# Substitutions in a minibinder against a PTS EIIA protein

The target is a PTS EIIA type-2 domain-containing protein from the TACK group, possibly shown here as a single domain: MKPTKVYYTFIDCDESIEALRRASQYLYNKGLVKETYVESLLKREKEFPTGLQSEKGIGVAIPHADIEHVLEEAFLAMFPTKTLYFHKMDEPDKKIPVDLVLLLVVKSTQGYMKFLSDLASTINDEKFAELVESGKTEEVINFLVKNILEKHFKVEQIERVEF

The starting design is an 81-residue minibinder: MSLEERVRELAREAERVVEEQEREARERGGRAEEVARAALDVMERIRRVIREPGLSGPAFAVLLVLYYMLPAGLDAVRRAQ

Computed backbone of the complex, before any changes:
Amino acid sequence: MKPTKVYYTFIDCDESIEALRRASQYLYNKGLVKETYVESLLKREKEFPTGLQSEKGIGVAIPHADIEHVLEEAFLAMFPTKTLYFHKMDEPDKKIPVDLVLLLVVKSTQGYMKFLSDLASTINDEKFAELVESGKTEEVINFLVKNILEKHFKVEQIERVEF
Amino acid sequence: MSLEERVRELAREAERVVEEQEREARERGGRAEEVARAALDVMERIRRVIREPGLSGPAFAVLLVLYYMLPAGLDAVRRAQ
Repeated sequence: MKPTKVYYTFIDCDESIEALRRASQYLYNKGLVKETYVESLLKREKEFPTGLQSEKGIGVAIPHADIEHVLEEAFLAMFPTKTLYFHKMDEPDKKIPVDLVLLLVVKSTQGYMKFLSDLASTINDEKFAELVESGKTEEVINFLVKNILEKHFKVEQIERVEF
Repeated sequence: MSLEERVRELAREAERVVEEQEREARERGGRAEEVARAALDVMERIRRVIREPGLSGPAFAVLLVLYYMLPAGLDAVRRAQ
């Protein structure tokens, strides 16, 4: 299995562009993405917004860039500390508040369909929604690792970060 | 046609478009614009179906997966240009 690193942070901003720029700068400084990553990420989110409300009522965004801008795979979860808006996937002119941003830093499309299937199932899971709504951040991360990431990657580290 | 049948047909069409994206990205057969239009059309149709009342959880998950696969394929075709 390919290695991956799991990061999570609390993010204090109200617009998707700022959140994604701050995350991209952090990933670049860590040597995980190329200098060109931020523009790819923002362009993809503008063209194909990823904000969605799950069947259990939580808001999630799942931004990702073109794989050519990635140097090492990672998974970055951002937990907003104030209302953070993303454009809605099925109504791109509208914004929704998100409870969680799952930034997918993927280098390969191999197995991507199975990964996305596990992700879709997980965000609609009742237990997952309860953990997110309760603010149980570490339990949310552990749930994501167990139900998605460990099935597709060798998870080498889980780290709380600041940016 | 029932909603479930419409979902199945749309999913099959989306899978074909993903395969065409991969082929065009690999072979550069001169169909990049045609494949891109097909991808955008299927994505728009997925957005409409995903909003329909009565859509089952499994059908939602299938369409969501395909919806996110199509932009990755579009980018692969654009890179091959």

The binder meets the target through its second and third helices. The target's site includes a nonpolar stretch, with Phe48, Leu52, Ile62, Met89, Met113 and Leu116, alongside charged residues such as Arg44, Glu47, Asp66 and Asp90. All structures and binding outcomes here come from computation, and none has been measured.

## 1. Leu55 to Lys

The predicted affinity of the Leu55 to Lys variant comes out far behind that of the starting design. The binder's Leu55 sits in a loop and has no consistent contact with the target, yet with lysine the binder cannot be placed reliably. Lost contacts do not explain this. Perhaps the leucine supports the binder's own fold.

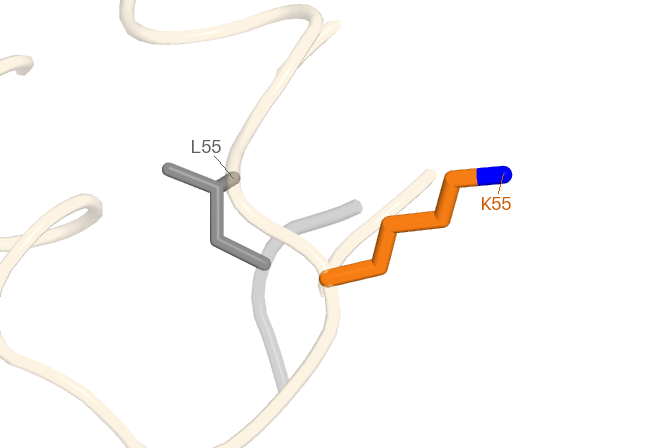
Leu55 to Lys is laid onto the earlier pose, with the old side chain gray and the new one orange; target residues, blue in these close-ups, are too distant to appear. Each close-up shows one of several predicted models, with close polar atoms joined by dashes; the description keeps to bonds found in a majority of the models.

## 2. Tyr67 to Phe

With Tyr67 changed to Phe, predicted binding appears essentially unaffected. Either ring on the binder's third helix rests against the target's Met89, and the binder's Arg47 gains a hydrogen bond to that methionine's backbone. The hydroxyl seems dispensable in this setting, but removing it brings no clear benefit, so the starting design stays.

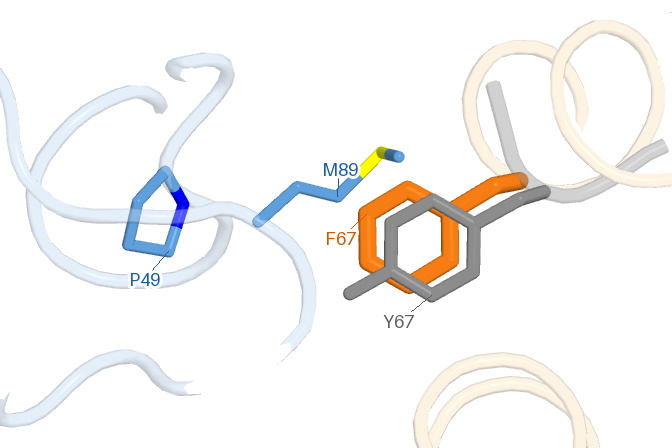
Tyr67 to Phe is shown with the target's Pro49 and Met89.

## 3. Arg79 to Gln

If the binder's Arg79 becomes Gln, the complex is expected to form far more readily. Near the end of the third helix, arginine lies against the target's Asp66 and Glu68 and forms a salt bridge with Asp66. Glutamine only grazes Glu68.

Elsewhere, the binder's Tyr67 gains contact with the target's Phe48 and a hydrogen bond to the Pro49 backbone, while the binder's Tyr68 hydrogen-bonds to the target's Ile62 backbone. A few other contacts lapse. An exposed salt bridge can be worth little, and giving this one up may let the helix settle better. This becomes the best design so far.

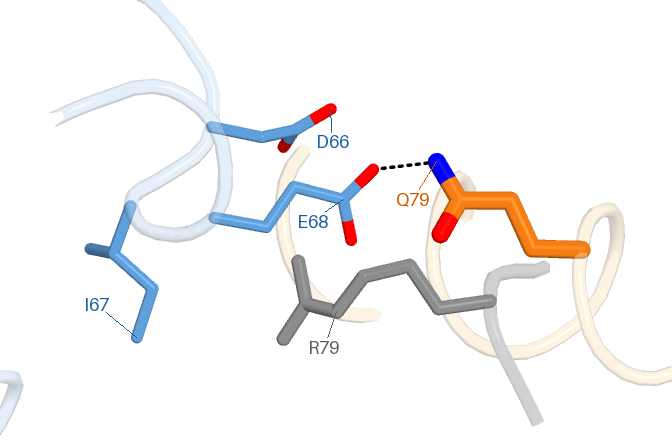
Arg79 to Gln is shown with the target's Asp66, Ile67 and Glu68.

## 4. Leu55 to Lys, with Gln79 present

Grafting Leu55 to Lys onto the best design so far greatly loosens its predicted grip on the target. As before, the loop leucine has no lasting partner on the target, and the lysine variant finds no dependable binding position. The repeat suggests an indirect role for this residue. Leu55 stays.

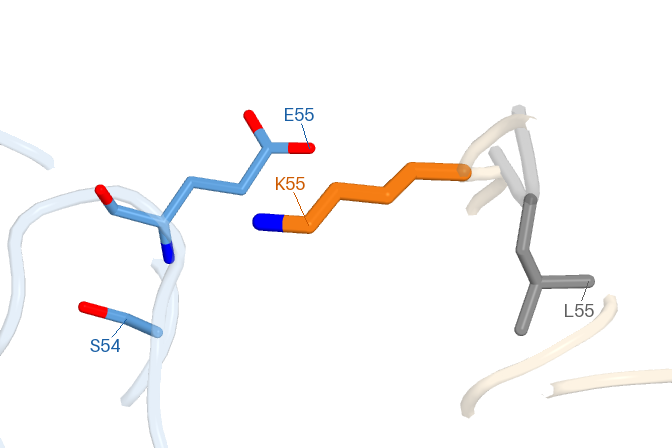
Leu55 to Lys is laid onto the earlier pose beside the target's Ser54 and Glu55.

## 5. Met43 to Tyr

The Met43 to Tyr variant loses much of its predicted affinity. Both side chains reach from the binder's second helix to the target's Phe48, but with tyrosine present, the binder's Tyr67 no longer touches that ring. A flexible methionine may share this surface more easily than a rigid aromatic group. Met43 is kept.

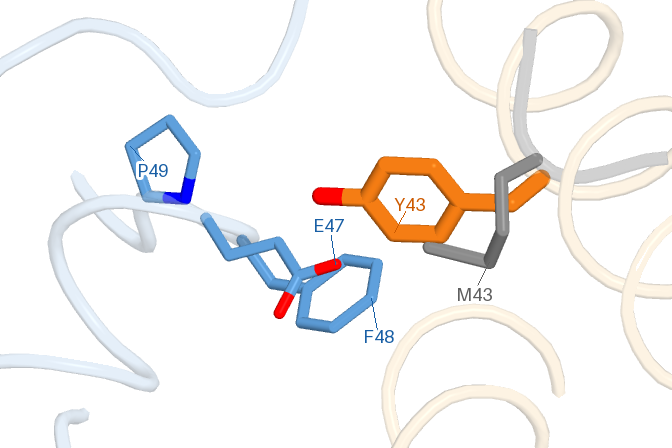
Met43 to Tyr is shown with the target's Glu47, Phe48 and Pro49.

## 6. Leu64 to Trp

For Leu64 to Trp, modelled binding deteriorates sharply relative to the best design so far. Leucine on the binder's third helix touches the target's Met89 and Ala120. Tryptophan keeps both and adds Leu52, Ile62 and Leu116, while the binder's Tyr67 loses its contact with the target's Phe48 and its hydrogen bond to Pro49. The large ring may disturb the seating of the helix, so touching more residues need not mean fitting better. Leu64 remains.

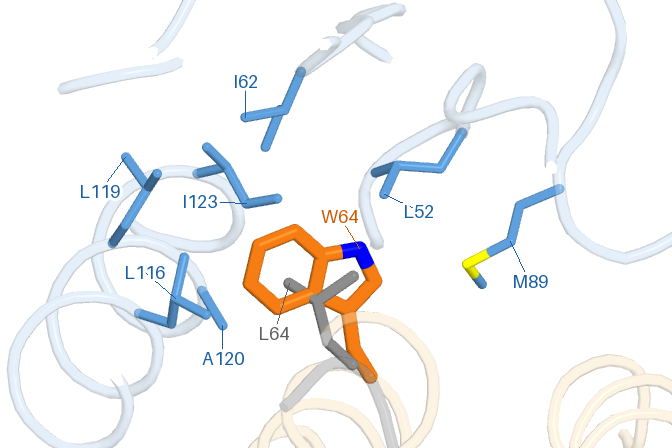
Leu64 to Trp is shown among target residues including Leu52, Ile62, Met89, Leu116 and Ala120.

## 7. Phe60 to Glu

Set against the best design so far, the Phe60 to Glu variant comes out far behind in computed affinity. Early in the binder's third helix, phenylalanine covers the target's Leu52 and Ile123. With glutamate, no convincing arrangement of the complex emerges. These nonpolar partners would offer a carboxylate nothing in return for shedding water, a likely reason for the loss. Phe60 stays.

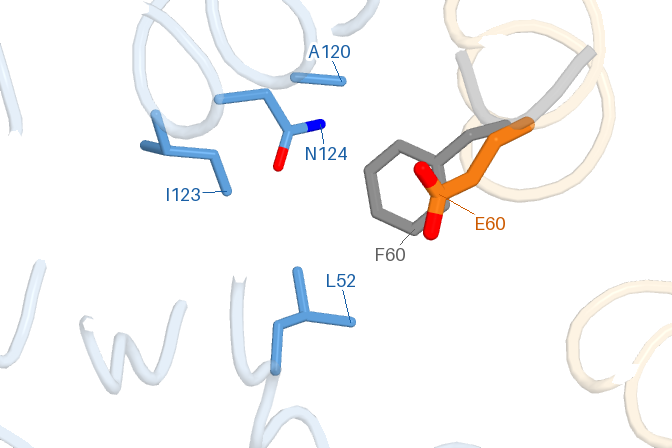
Phe60 to Glu is shown with the target's Leu52, Ala120, Ile123 and Asn124.

## 8. Ala72 to Glu

In the presence of Ala72 to Glu, predicted binding appears enhanced. Alanine on the binder's third helix scarcely reaches the target's Arg44 and Asp66. Glutamate is long enough to form a salt bridge with Arg44 and lean against Thr109. It also approaches the negative Asp66, but the favorable pairing apparently outweighs that repulsion. Glu72 joins Gln79 in the best design so far.

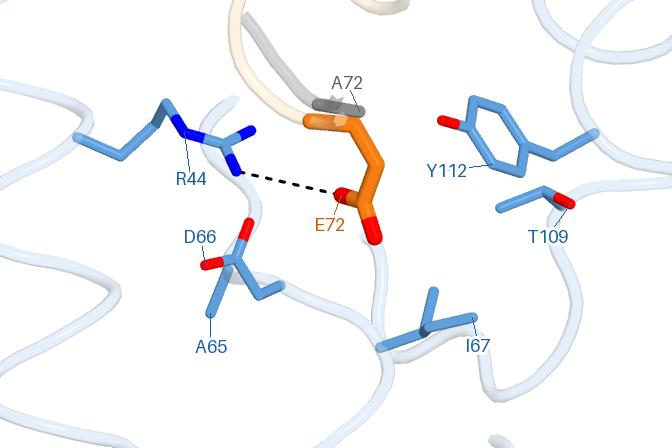
Ala72 to Glu is shown among target residues including Arg44, Asp66 and Thr109.

## 9. Pro71 to Tyr

If Pro71 is changed to Tyr, the complex is predicted to form far less readily. The compact proline in the binder's third helix nestles against the target's Arg44 and Phe48. The tyrosine variant has no reliable placement, so its contacts cannot be read, though the ring may simply be too large for the space. The substitution is dropped.

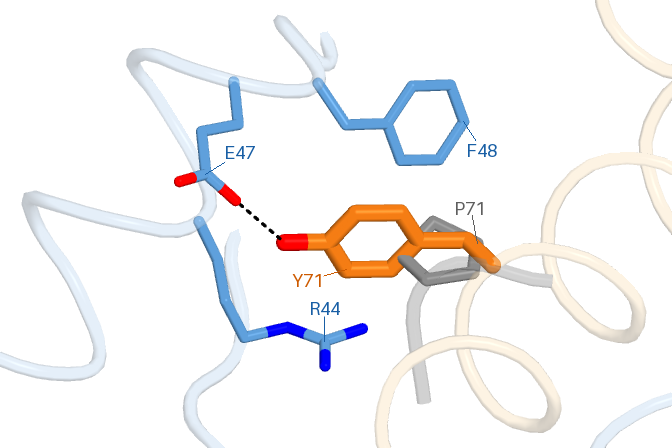
Pro71 to Tyr is shown with the target's Arg44, Glu47 and Phe48.

## 10. Tyr68 to Ile and Pro71 to Trp

Adding Tyr68 to Ile and Pro71 to Trp together severely weakens the binder's modelled grip. The binder's Tyr68 touches the target's Thr50, Ile62, His64, Tyr112 and Leu116 and hydrogen-bonds to the Ile62 backbone, while Pro71 meets the target's Arg44 and Phe48. With both replaced, the binding position becomes uncertain. Isoleucine could leave a gap and tryptophan could crowd its neighbors, but their effects cannot be separated here. Neither is kept.

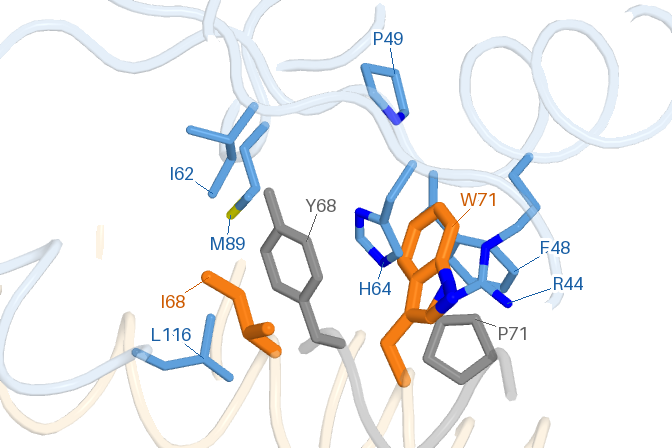
Tyr68 to Ile and Pro71 to Trp are shown among target residues including Arg44, Phe48, Ile62 and His64.

## 11. Tyr68 to Leu

The Tyr68 to Leu variant loses predicted affinity. The binder's leucine still touches the target's Ile62, His64 and Leu116, and its backbone hydrogen-bonds to His64. However, it gives up the target's Thr50 and Tyr112, along with the hydrogen bond to Ile62. Tyrosine's reach and polar tip seem to suit this pocket better than a shorter, wholly nonpolar side chain. Tyr68 stays.

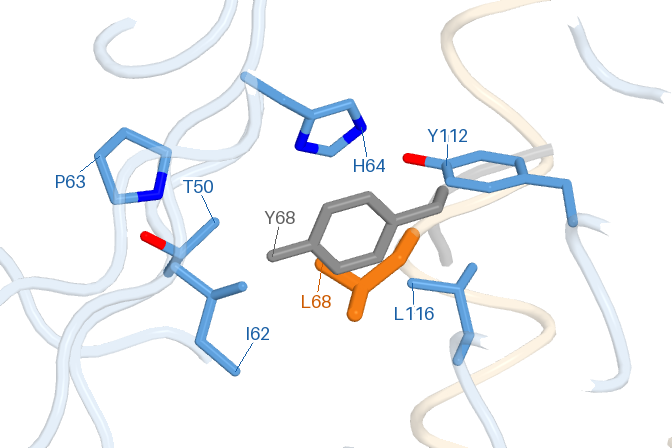
Tyr68 to Leu is shown among target residues including Thr50, Ile62, His64 and Tyr112.

## 12. Glu72 to Phe

With Glu72 changed to Phe, computed binding deteriorates greatly. The ring touches the target's Arg44, His64, Ile67, Val106 and Thr109, but cannot reproduce glutamate's salt bridge with Arg44. The binder's Phe60 also loses the target's Ala120 and Ile123, and the binder's Tyr68 loses its hydrogen bond to Ile62. The extra nonpolar contact apparently fails to repay these losses, and Glu72 is retained.

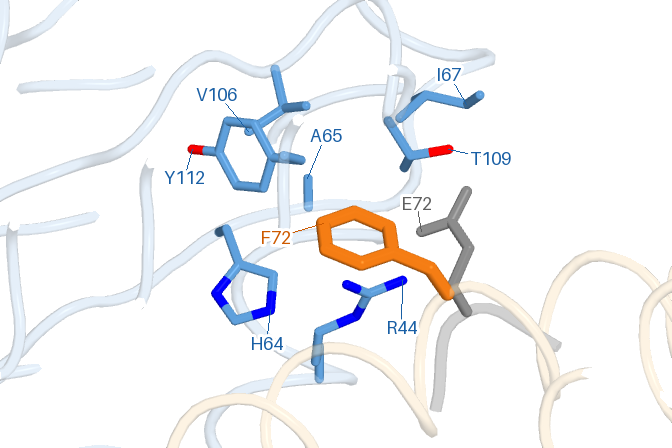
Glu72 to Phe is shown among target residues including Arg44, His64, Val106 and Thr109.

## 13. Met69 to Arg

The expected affinity of the Met69 to Arg variant falls behind that of the best design so far. Methionine on the binder's third helix lies against the target's Met113. Arginine preserves that contact and reaches Thr109, but finds no salt bridge, while the binder's Tyr67 loses its hold on the target's Phe48 and Pro49. An unpaired charge beside a nonpolar surface may be the cost. Met69 remains.

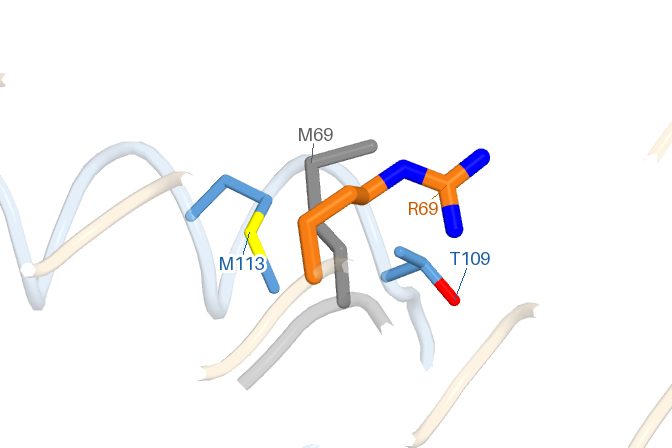
Met69 to Arg is shown with the target's Thr109 and Met113.

## 14. Ile50 to Leu and Pro71 to Leu

In the presence of both Ile50 to Leu and Pro71 to Leu, modelled binding appears stronger. On the binder's second helix, Leu50 keeps isoleucine's contact with the target's Asp90 and adds Met89. On the third, Leu71 meets the target's Arg44 and Phe48, as proline does. Leucine suits helices well and, unlike proline, supplies a backbone NH, so it may steady this helix without an aromatic ring's bulk. Neither substitution can be credited alone.

The binder's Tyr67 again loses the target's Phe48 and Pro49, so those contacts are unlikely to explain the earlier setbacks by themselves. Both leucines enter the best design so far.

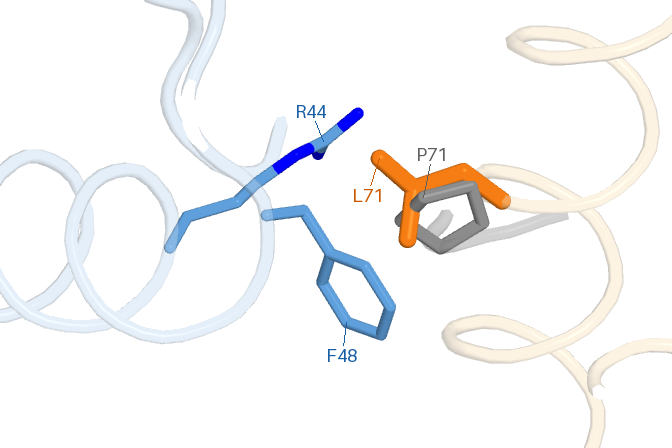
Pro71 to Leu is shown with the target's Arg44 and Phe48.

## 15. Glu72 to Leu

If Glu72 becomes Leu, the complex is expected to form much less readily. By now the binder's glutamate pairs with the target's Arg44, hydrogen-bonds to His64 and touches Thr109 and Met113. Leucine lies against the target's His64, Val106, Thr109 and Tyr112 but makes neither polar interaction, and the binder shifts on the target. Together with the alanine and phenylalanine results, this suggests that the carboxylate is what matters here. Glu72 stays.

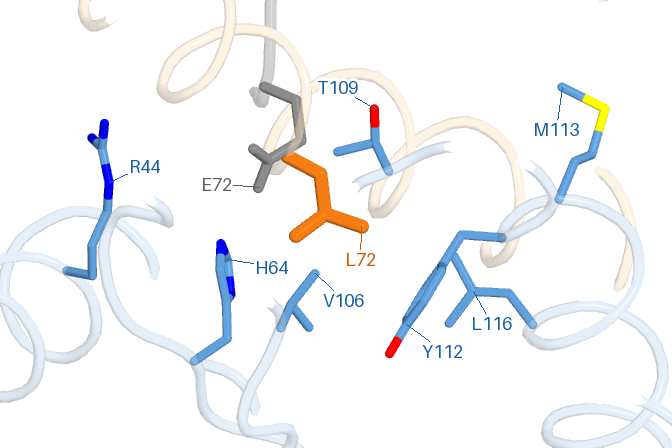
Glu72 to Leu is shown among target residues including Arg44, His64, Thr109 and Tyr112.

## 16. Leu50 to Ile and Leu55 to Lys

Grafting Leu50 to Ile and Leu55 to Lys onto the best design so far loosens its predicted grip considerably. Ile50 loses the target's Met89 and only brushes Asp90, and the binder's nearby Arg47 and Arg51 shed contacts with the same target loop. At binder position 55, leucine and lysine alike just skim the target's Glu55. Since Lys55 fares badly on its own, this result cannot establish what Leu50 contributes. Neither substitution is kept.

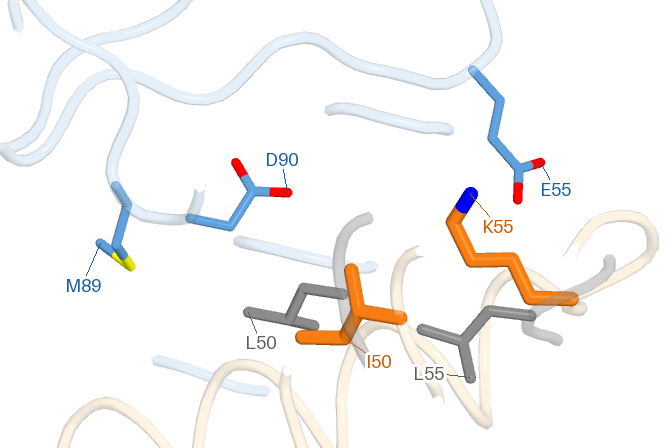
Leu50 to Ile and Leu55 to Lys are shown with the target's Glu55, Met89 and Asp90.

## The best design and what the target wants

Design 14 is the overall best, carrying Ile50 to Leu, Pro71 to Leu, Ala72 to Glu and Arg79 to Gln. Its interface is modelled with confidence, and it is predicted to bind far better than the start: MSLEERVRELAREAERVVEEQEREARERGGRAEEVARAALDVMERIRRVLREPGLSGPAFAVLLVLYYMLLEGLDAVRQAQ

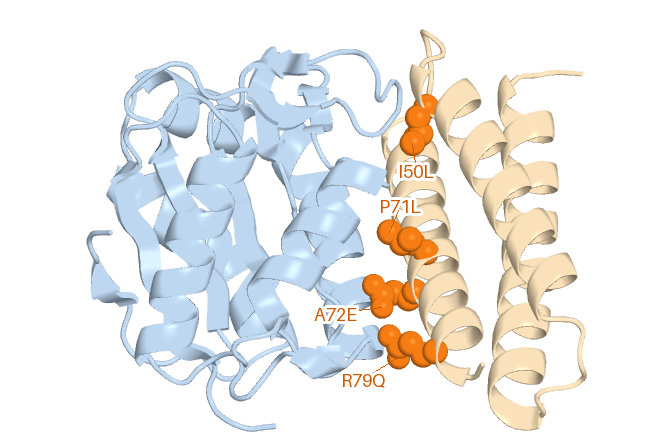
The whole complex shows the target in pale blue and the binder in pale orange, with side chains that differ from the start as orange spheres.

The predictions favor a close-fitting, mostly nonpolar third helix. On the binder, Phe60 and Leu64 cover the target's Leu52, Ala120 and Ile123, and Met69 meets the target's Met113. Position 68 prefers tyrosine, which reaches the target's Thr50, Ile62 and Tyr112, while position 67 accepts either aromatic ring tried. Around the target's Phe48, moderately sized nonpolar side chains such as the binder's Met43 and Leu71 fit well. Leu50, favored only together with Leu71, joins the binder's Arg47 and Arg51 against the target's loop from Met89 to Pro92.

Charge is favored selectively. Binder position 72 wants glutamate, facing the target's Arg44 and His64, whereas position 79 does better with neutral glutamine than with a salt-bridging arginine. The predictions argue against large aromatic rings at binder positions 43, 64 and 71, nonpolar replacements for Glu72, glutamate at 60, arginine at 69, and lysine at loop position 55, even though that position hardly meets the target.